A phenylalanine on one of the target's helices lay at the heart of this binding site, with a tyrosine-bearing loop beside it. The target was an integron-associated effector binding protein domain-containing protein, possibly just one domain of it, and the binder was a 63-residue miniprotein with three helices. All structures and binding outcomes described here were computed, and none was measured.

Target sequence: MANYTIEEKDSFVVLGFGTELKSDYTDYMGINKEKADFWHAVNEDGRLDALKAVATNDYIFIVNEAVNNKMMHYAGVLTDETLPEATRVIQFPKGEYVVVKGEAPTAEELANTVTGIAFGQALQEATDYAYVGGPNAAVVMDQQNGQVYGEMWIPVIKK

Starting binder sequence: GKTLLEQAKELREELREIKKNGTEEQLKEVKKAIYPFFEKGASADSDEMKQVLLEIQDALKEQ

The predicted pose of the binder on its target:
Amino acid sequence: MANYTIEEKDSFVVLGFGTELKSDYTDYMGINKEKADFWHAVNEDGRLDALKAVATNDYIFIVNEAVNNKMMHYAGVLTDETLPEATRVIQFPKGEYVVVKGEAPTAEELANTVTGIAFGQALQEATDYAYVGGPNAAVVMDQQNGQVYGEMWIPVIKK
Amino acid sequence: GKTLLEQAKELREELREIKKNGTEEQLKEVKKAIYPFFEKGASADSDEMKQVLLEIQDALKEQ
């Protein structure tokens, strides 16, 4: 039985820089390389620092969303501000969320761990709920004593 | 290339066939394609995609 909760959240927006994942969605190595290259670039070219400068908290959002027939992946923060660069405002709805909490030595490992539990187990066990679309996010929340803490958030509706 | 909607519809049809006449191993294999599809946020570009995704989830939960 997976450790998950159902949590009510007000609506919020995530401001992000994105990339299209062009590998086949079953090509785990290709997808992981595209994500790694994107996060490296965002960290090195000032885009992540620009996001942090307008963020309302310290959370970093790792967002997945299909848009106009493209599998998009975003690096984002919680804010209602905008930036002059081409960014996306990603709307998360008010309502119930499946939430899986976790910790790992790195943000990448954290995201992989909580995403795997959420989609591979928790959604299946939450039989009264459905994920009908919209974005989902792994949220990096804190780092202490060599561990990164965070959660996977999936918006759901009760059936 | 196939659109995300076309891929979702193919998964739905494959799932329906497996539920009707398939094996547990075939179900396990189709789930390997379904879960990563949802993980990538195959969100509703359209009302049609929302309906397809809802039907897939309903079918998976009725096992």
């Amino acid at each position: 039985m997976a450790n998950y909760t159902i949590e009510e959240k007000d609506s919020f927006v995530v401001l992000g820089f994105g990339t299209e994942l062009k590998s086949d969605y079953t090509d785990y190595m290709g997808i992981n390389k595209e994500k790694a290259d994107f996060w490296h670039a965002v960290n090195e070219d000032g885009r992540l620092d620009a996001l942090k400068a307008v963020a309302t908290n310290d959370y970093i959002f790792i967002v997945n969303e299909a848009v106009n027939n493209k599998m998009m992946h975003y690096a984002g923060v919680l804010t209602d501000e905008t930036l002059p660069e081409a960014t996306r405002v990603i709307q998360f709805p008010k309502g119930e969320y499946v939430v899986v909490k976790g910790e790992a030595p790195t943000a990448e490992e954290l995201a992989n761990t909580v995403t795997g539990i959420a989609f591979g187990q928790a959604l299946q066990e939450a039989t009264d709920y459905a994920y009908v679309g919209g974005p989902n996010a792994a949220v990096v929340m804190d780092q202490q004593n060599g561990q990164v803490y965070g959660e996977m958030w999936i918006p759901v509706i009760k059936k | 290339g196939k659109t995300l909607l076309e891929q979702a519809k193919e998964l739905r049809e494959e799932l329906r066939e497996i539920k009707k006449n398939g094996t547990e191993e075939q179900l396990k294999e189709v789930k390997k394609a379904i879960y990563p599809f949802f993980e990538k946020g195959a969100s509703a570009d359209s009302d049609e995609m929302k309906q397809v995704l809802l039907e897939i989830q309903d079918a998976l939960k009725e096992q």

At the start, binder helix 2 set Phe38 and Glu39 against that phenylalanine, target Phe119. Helix 1 met target Tyr25, Asn69 and Met71, while helix 3 followed the target loop from Ala126 to Val132. Each step edited the best design so far and was compared with it, and edits were carried forward only if the prediction improved.

The first step, Phe38Met with Lys61Arg, was predicted to give a far better binder. In helix 2, Met38 stayed against target Phe119 but lost the ring's contact with target Tyr131. In helix 3, Arg61 kept the lysine's hydrogen bonds to the target backbone at Ala126 and Tyr129 and also bonded to that of Leu123, despite the nearby positive charge of target Lys159. Arginine's broad guanidinium group suits a cluster of backbone carbonyls, although the gain could not be assigned to either edit alone. Both were carried forward.

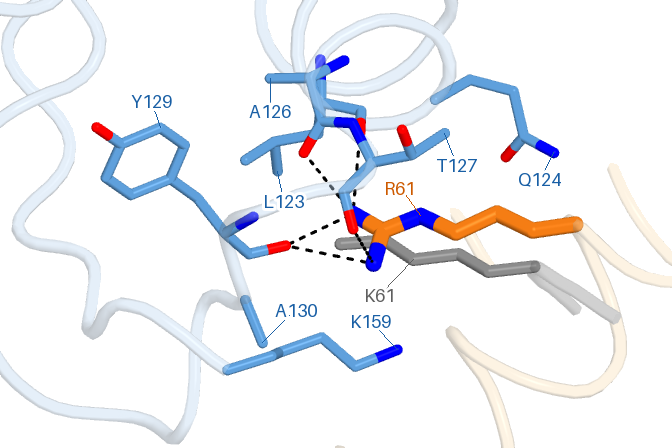
Lys61Arg, with the old side chain in gray, the new one in orange and target residues, including Leu123, Ala126 and Tyr129, in blue. The close-ups each come from a single predicted structure, whose polar contacts are dashed; the description keeps to bonds found in a majority of the models.

With Leu60His and Arg61Leu, the modelled complex seemed much more loosely bound. Binder Leu60 had only grazed target Gln124, and neither new helix 3 residue held a lasting contact. A leucine side chain cannot donate hydrogen bonds, so losing the arginine's links to the target backbone was a likely cause, though the histidine may have contributed.

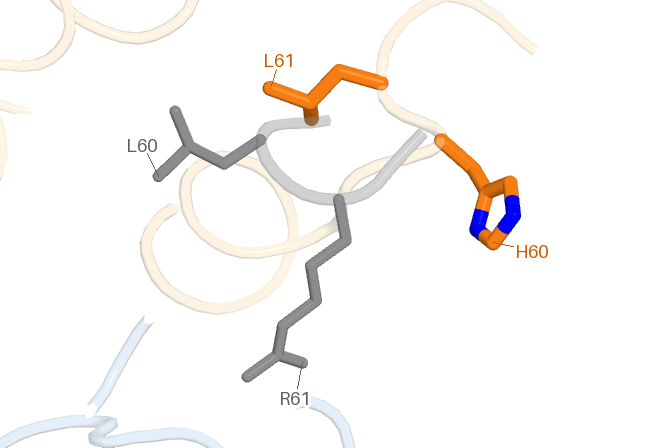
Arg61Leu and Leu60His, with the old binder laid onto the new pose and no target residue near enough to draw.

Glu39Asp, in helix 2, was predicted to hinder binding severely. The glutamate had formed a salt bridge with target Lys35, rested against Thr115 and Phe119, and hydrogen-bonded through its backbone to Asn136. Aspartate kept all of these and added hydrogen bonds to target Asn64, so the contacts did not explain the loss. Perhaps a side chain shorter by one methylene reached the same partners only with strain.

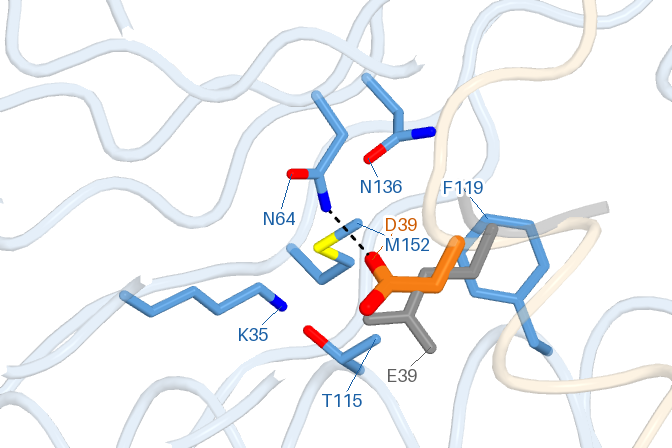
Glu39Asp among target Lys35, Asn64, Thr115, Phe119 and Asn136.

Against the best design so far, Glu39Arg with Asp58Ile was expected to leave a far poorer binder. Arg39 still lay against target Thr115 and Phe119 but, being positive, could not pair with Lys35. In helix 3, Ile58 gave up the aspartate's salt bridge to target Lys159, and binder Leu54 lost touch with target Val132. The broken charge pairs probably mattered, in unknown proportions.

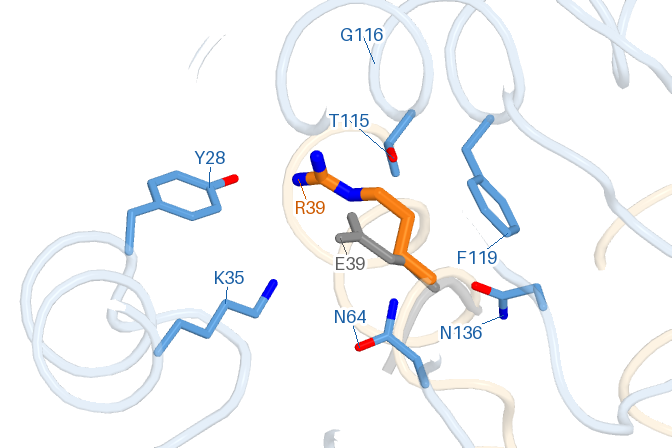
Glu39Arg with target Tyr28, Lys35, Thr115 and Phe119.

With Gln57Trp, the computed complex appeared more loosely bound. This helix 3 glutamine had touched target Ala130 and hydrogen-bonded to the backbone of Tyr131. Tryptophan preserved both interactions and spread onto target Leu123 and Tyr131. The contacts gave no clear reason for the decline, though the rigid indole may have fitted awkwardly along the loop.

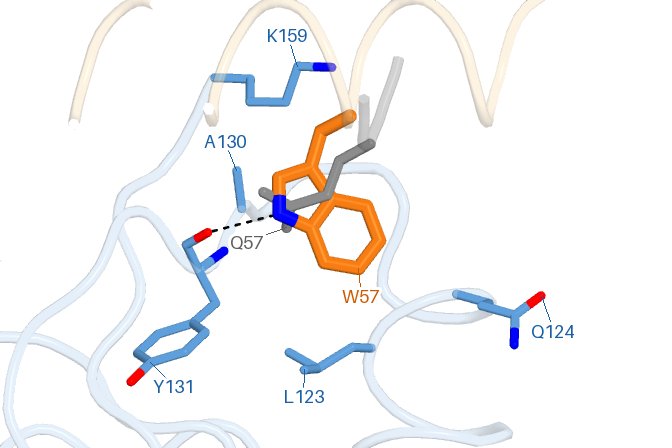
Gln57Trp beside target Leu123, Ala130 and Tyr131.

Together, Glu39Gln and Ala42Phe hindered predicted binding. Gln39 had the glutamate's length and still met target Thr115 and Phe119, but its neutral amide made no salt bridge with Lys35. In the binder loop after helix 2, Phe42 exchanged the alanine's contact with target Tyr131 for a backbone-to-backbone hydrogen bond with Gly134. Either the missing charge or the added bulk could have been responsible.

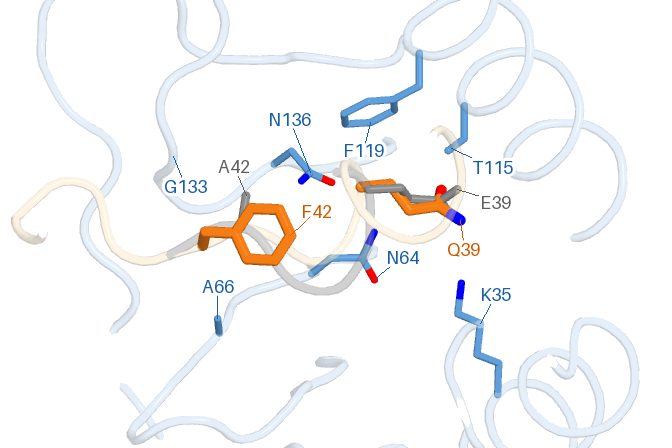
Glu39Gln and Ala42Phe with target Lys35, Ala66, Phe119 and Gly133.

Leu5Arg was predicted to make the binder much poorer. Neither side chain at this helix 1 position engaged the target steadily, yet binder Thr3 lost its contact with target Asn69, and binder Leu4 lost its backbone hydrogen bond to the same residue. The effect thus looked indirect: the leucine may have helped to position the start of the helix in a way that a charged side chain could not.

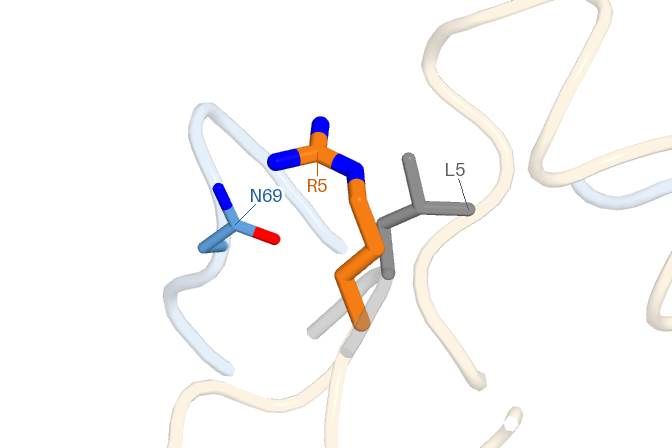
Leu5Arg shown with target Asn69.

With Ala44Tyr, the modelled complex seemed more tightly bound. The alanine, in the loop between binder helices 2 and 3, had met only target Gly133, whereas tyrosine covered Gly134 as well. Glycines leave the backbone exposed, and a flat aromatic ring can lie closely over it, which plausibly explained the gain. Tyr44 joined Met38 and Arg61 in the best design so far.

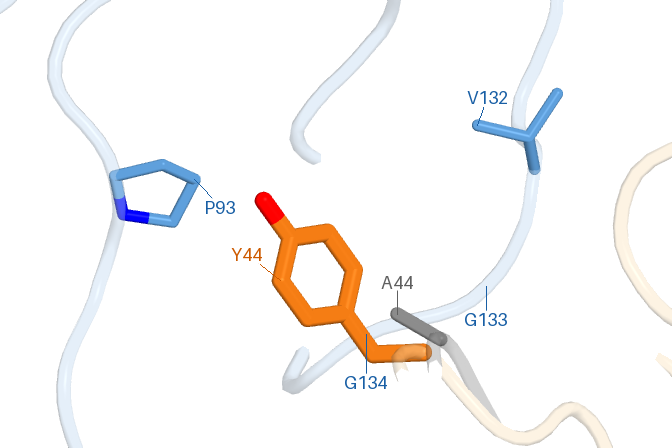
Ala44Tyr beside target Val132, Gly133 and Gly134.

The helix 2 edits Lys32Ile and Tyr35Gln were computed to hinder binding greatly. Ile32 retained a backbone hydrogen bond to target Tyr28 and also leaned against it. Tyr35 had spanned target Phe119, Gly120 and Gln124, but Gln35 reached only Phe119. New backbone hydrogen bonds, from binder Ala33 to target Tyr28 and from binder Lys40 and Gly41 to target Ala66, did not rescue the design. The smaller footprint at position 35 was one possible cause, but the edits were not tested apart.

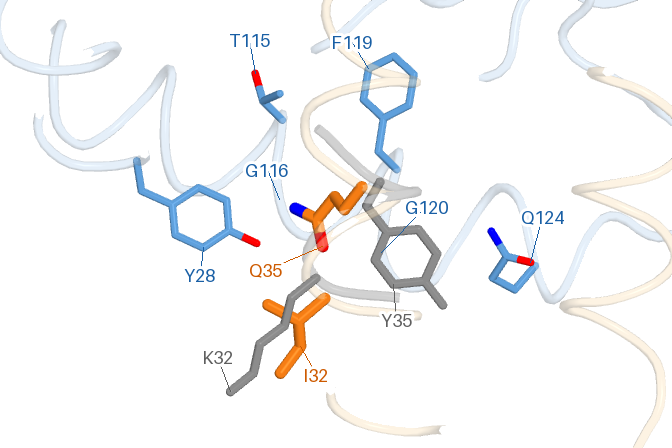
Tyr35Gln and Lys32Ile with target Tyr28, Phe119, Gly120 and Gln124.

The next step combined Tyr35Phe with Tyr44Ala and was predicted to yield a poorer binder. Phe35 covered target Phe119, Gly120 and Gln124 as the tyrosine had, while Ala44 only brushed target Gly133 and Gly134. Since alanine had already compared unfavorably with tyrosine at position 44 in isolation, that reversal was the likelier cause.

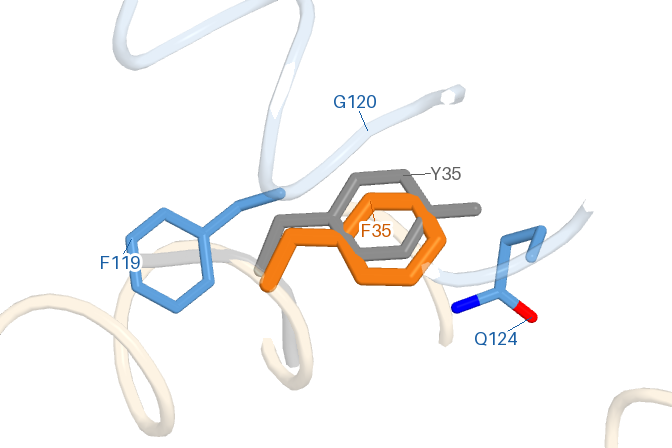
Tyr35Phe against target Phe119, Gly120 and Gln124.

With Gln7Ile and Tyr35Asn, the computed complex seemed about as tightly bound as before. In helix 1, Ile7 settled against target Tyr25, which the glutamine had scarcely reached, although binder Leu11 lost its contact with that ring. Asn35 left target Gln124 and merely skimmed Phe119 and Gly120. Gains and losses may have cancelled, or the ring at position 35 may have been dispensable. Neither edit was kept.

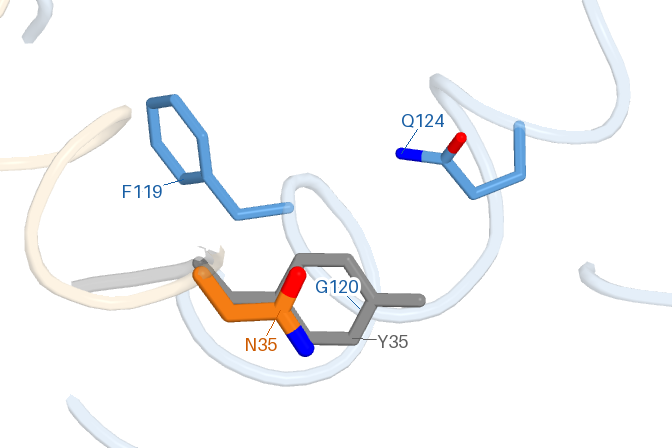
Tyr35Asn with target Phe119, Gly120 and Gln124.

Met38Trp with Glu39Asp was expected to hinder binding sharply. Met38 had rested on target Phe119 and Tyr131, and Glu39 had made polar contacts with target Lys35, Asn64 and Asn136. The variant could not be placed reliably on the target, so its contacts were unknown. Aspartate alone had already been very costly, leaving the tryptophan's part uncertain.

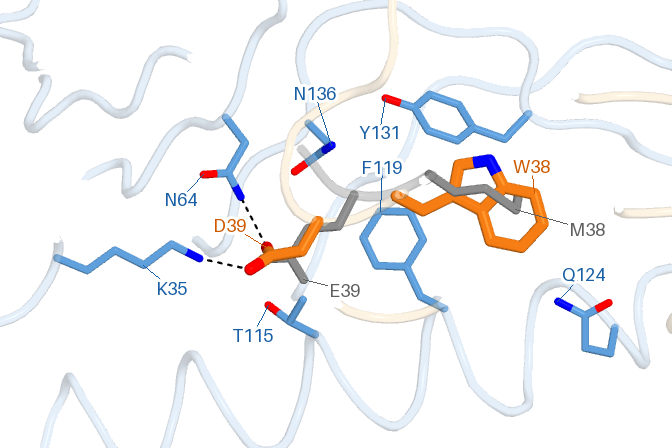
Glu39Asp and Met38Trp with target Lys35, Asn64, Phe119 and Tyr131.

Thr3Ser and Gln63Val, at opposite ends of the chain, were predicted to leave a poorer binder. Thr3 had nestled against target Asn69, which serine, lacking the methyl group, hardly reached. Binder position 63 had no persistent target contact before or after. The visible loss pointed to position 3, without excluding an effect of the valine.

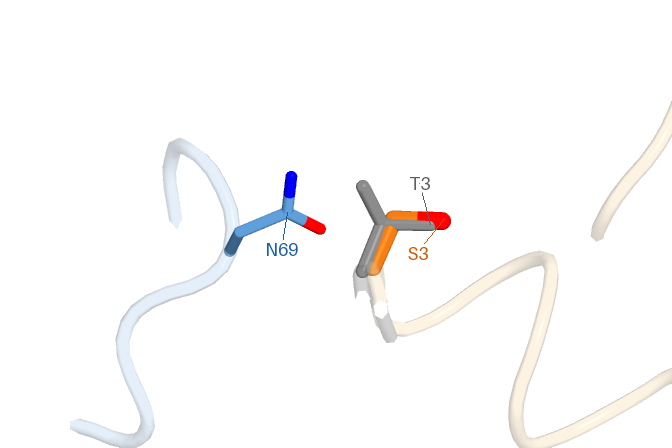
Thr3Ser beside target Asn69.

With Leu4Ala and Glu39Asn, the modelled complex appeared far more loosely bound. Leu4, in helix 1, had lain against target Asn69 and bonded to it through the backbone, while Glu39 had paired with target Lys35. No trustworthy arrangement emerged for the variant. The edits removed nonpolar bulk from one patch and charge and reach from another, and either loss could have mattered.

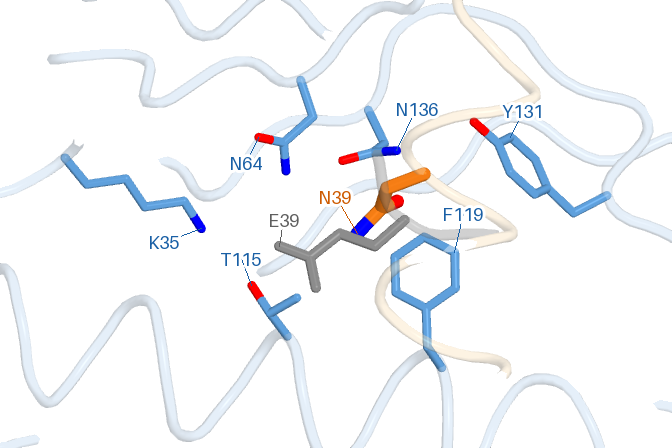
Glu39Asn, with the variant laid onto the earlier design's pose, among target Lys35, Asn64, Thr115 and Phe119.

Ala33Tyr with Gln57His was predicted to be roughly neutral for binding. In helix 2, Ala33 had lightly touched target Tyr25 and Thr26, and tyrosine made fuller contact with Thr26. His57 reproduced the glutamine's contacts with target Ala130 and Tyr131, including the hydrogen bond to the Tyr131 backbone. A modest polar ring therefore seemed acceptable where tryptophan had fared worse. These edits were not carried forward.

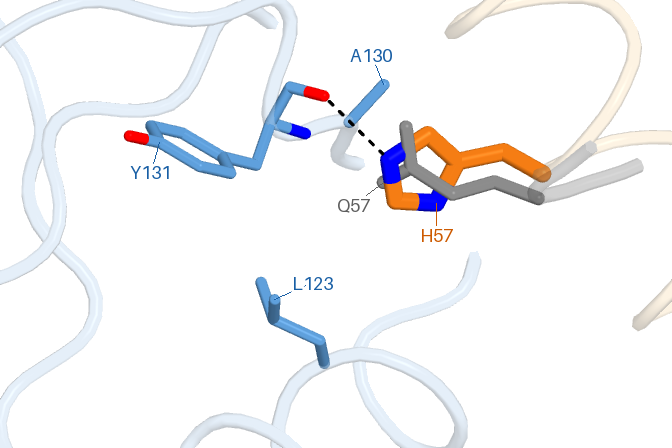
Gln57His beside target Leu123, Ala130 and Tyr131.

Against the best design so far, Ala42Trp was computed to give a far poorer binder. This loop alanine had sat just within reach of target Ala66, Tyr131, Gly133 and Gly134. Tryptophan pressed on Ala66, and backbone hydrogen bonds formed from Trp42 to target Gly134 and from binder Lys40 and Gly41 to target Ala66. These added contacts did not account for the result. A large ring may have distorted the binder loop, which would also fit the decline of the variant containing Phe42.

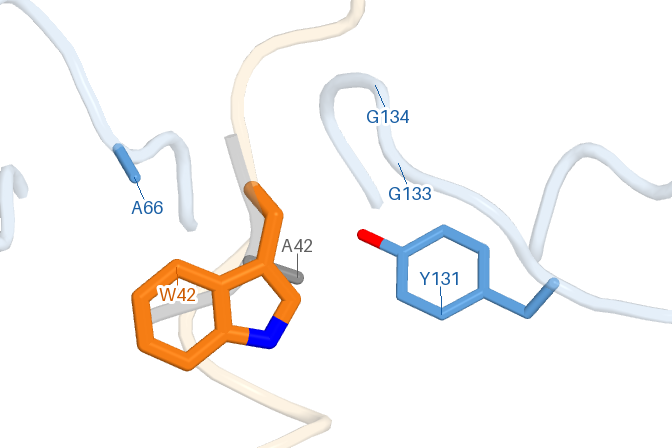
Ala42Trp among target Ala66, Tyr131, Gly133 and Gly134.

With Tyr44Gln and Asp58Tyr, the predicted complex seemed much more loosely bound. Gln44 left target Gly133 and Gly134 and made only glancing contact with Ala66. Tyr58 lay against target Lys159 but could not replace the aspartate's salt bridge. Both the lost ring and the lost charge were plausible contributors.

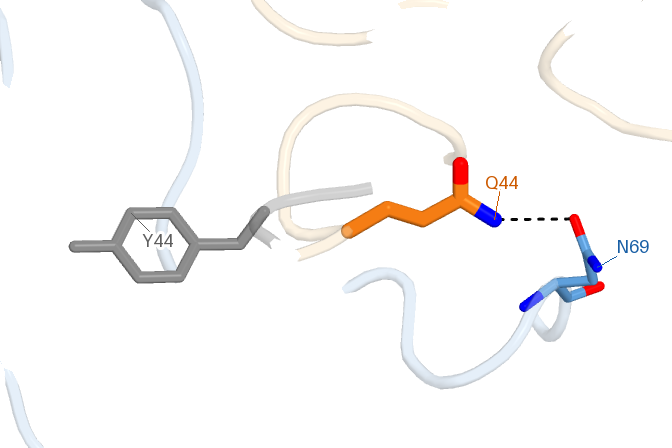
Tyr44Gln, with the old binder laid onto the new pose, shown with target Asn69.

The helix 2 edits Met38Phe and Lys40Asn were predicted to help binding. Phe38 met target Phe119 and Tyr131, as Met38 had in the best design so far. Lys40 had stretched along target Leu21, Tyr25, Ile31 and Met71, but with its positive charge near target Lys35. Asn40 gave up those contacts and hydrogen-bonded to Lys35 instead. Binder Tyr44 also gained contact with target Glu65 and Val67, including a hydrogen bond to Glu65. Relief of charge repulsion was a reasonable explanation, although neither edit was isolated. Both were kept.

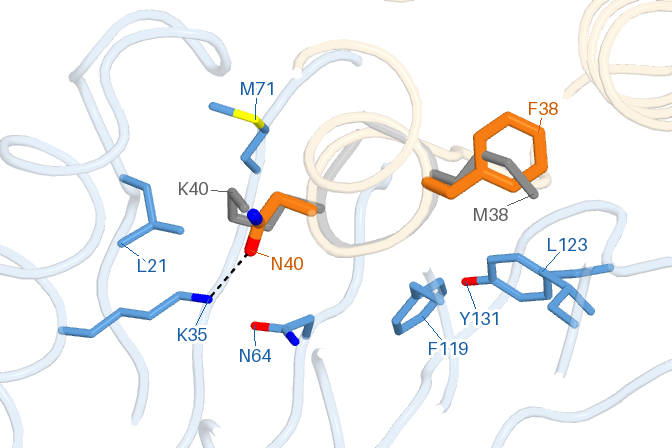
Lys40Asn and Met38Phe with target Leu21, Lys35, Met71, Phe119 and Tyr131.

That step gave the best design overall, which differed from the start by Lys40Asn, Ala44Tyr and Lys61Arg, position 38 having returned to phenylalanine. It was predicted to bind far better than the starting design, and its interface was modelled with confidence.

Final binder sequence: GKTLLEQAKELREELREIKKNGTEEQLKEVKKAIYPFFENGASYDSDEMKQVLLEIQDALREQ

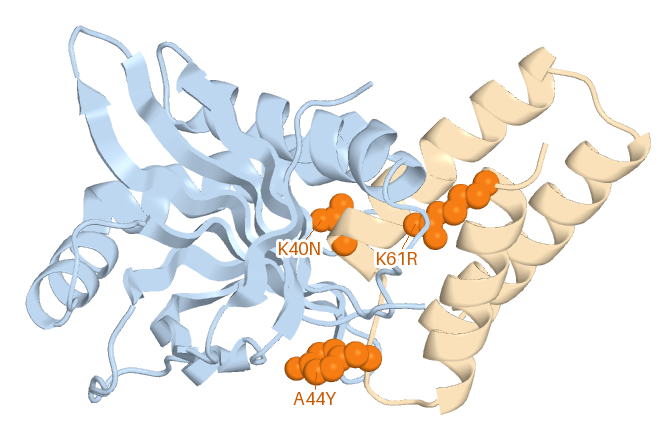
The whole final complex, with the target in pale blue, the binder in pale orange and the side chains that differ from the start as orange spheres.

For this target, the predictions favored a helix 2 with a nonpolar side chain at position 38 against target Phe119 and Tyr131, and a glutamate at position 39 paired with target Lys35. Every variant that replaced this glutamate fared worse, even the one that merely shortened it. The best design also put a neutral hydrogen-bonding residue at position 40 near that lysine, while the need for a ring at position 35 remained unsettled. In the following binder loop, the predictions favored a small residue at position 42 and a tyrosine at position 44 over target Gly133 and Gly134.

Along helix 3, they favored a moderately sized polar residue at position 57, an acid at position 58 facing target Lys159, and an arginine at position 61 to bond with the target backbone, though the evidence for the last two came from paired edits. Near the binder's amino terminus, Thr3, Leu4 and Leu5 were best left to maintain the contact with target Asn69. The changes to avoid were those that broke the salt bridges, put bulky rings at position 42 or tryptophan at position 57, or unsettled the start of helix 1. Extra contacts alone were no assurance of tighter predicted binding.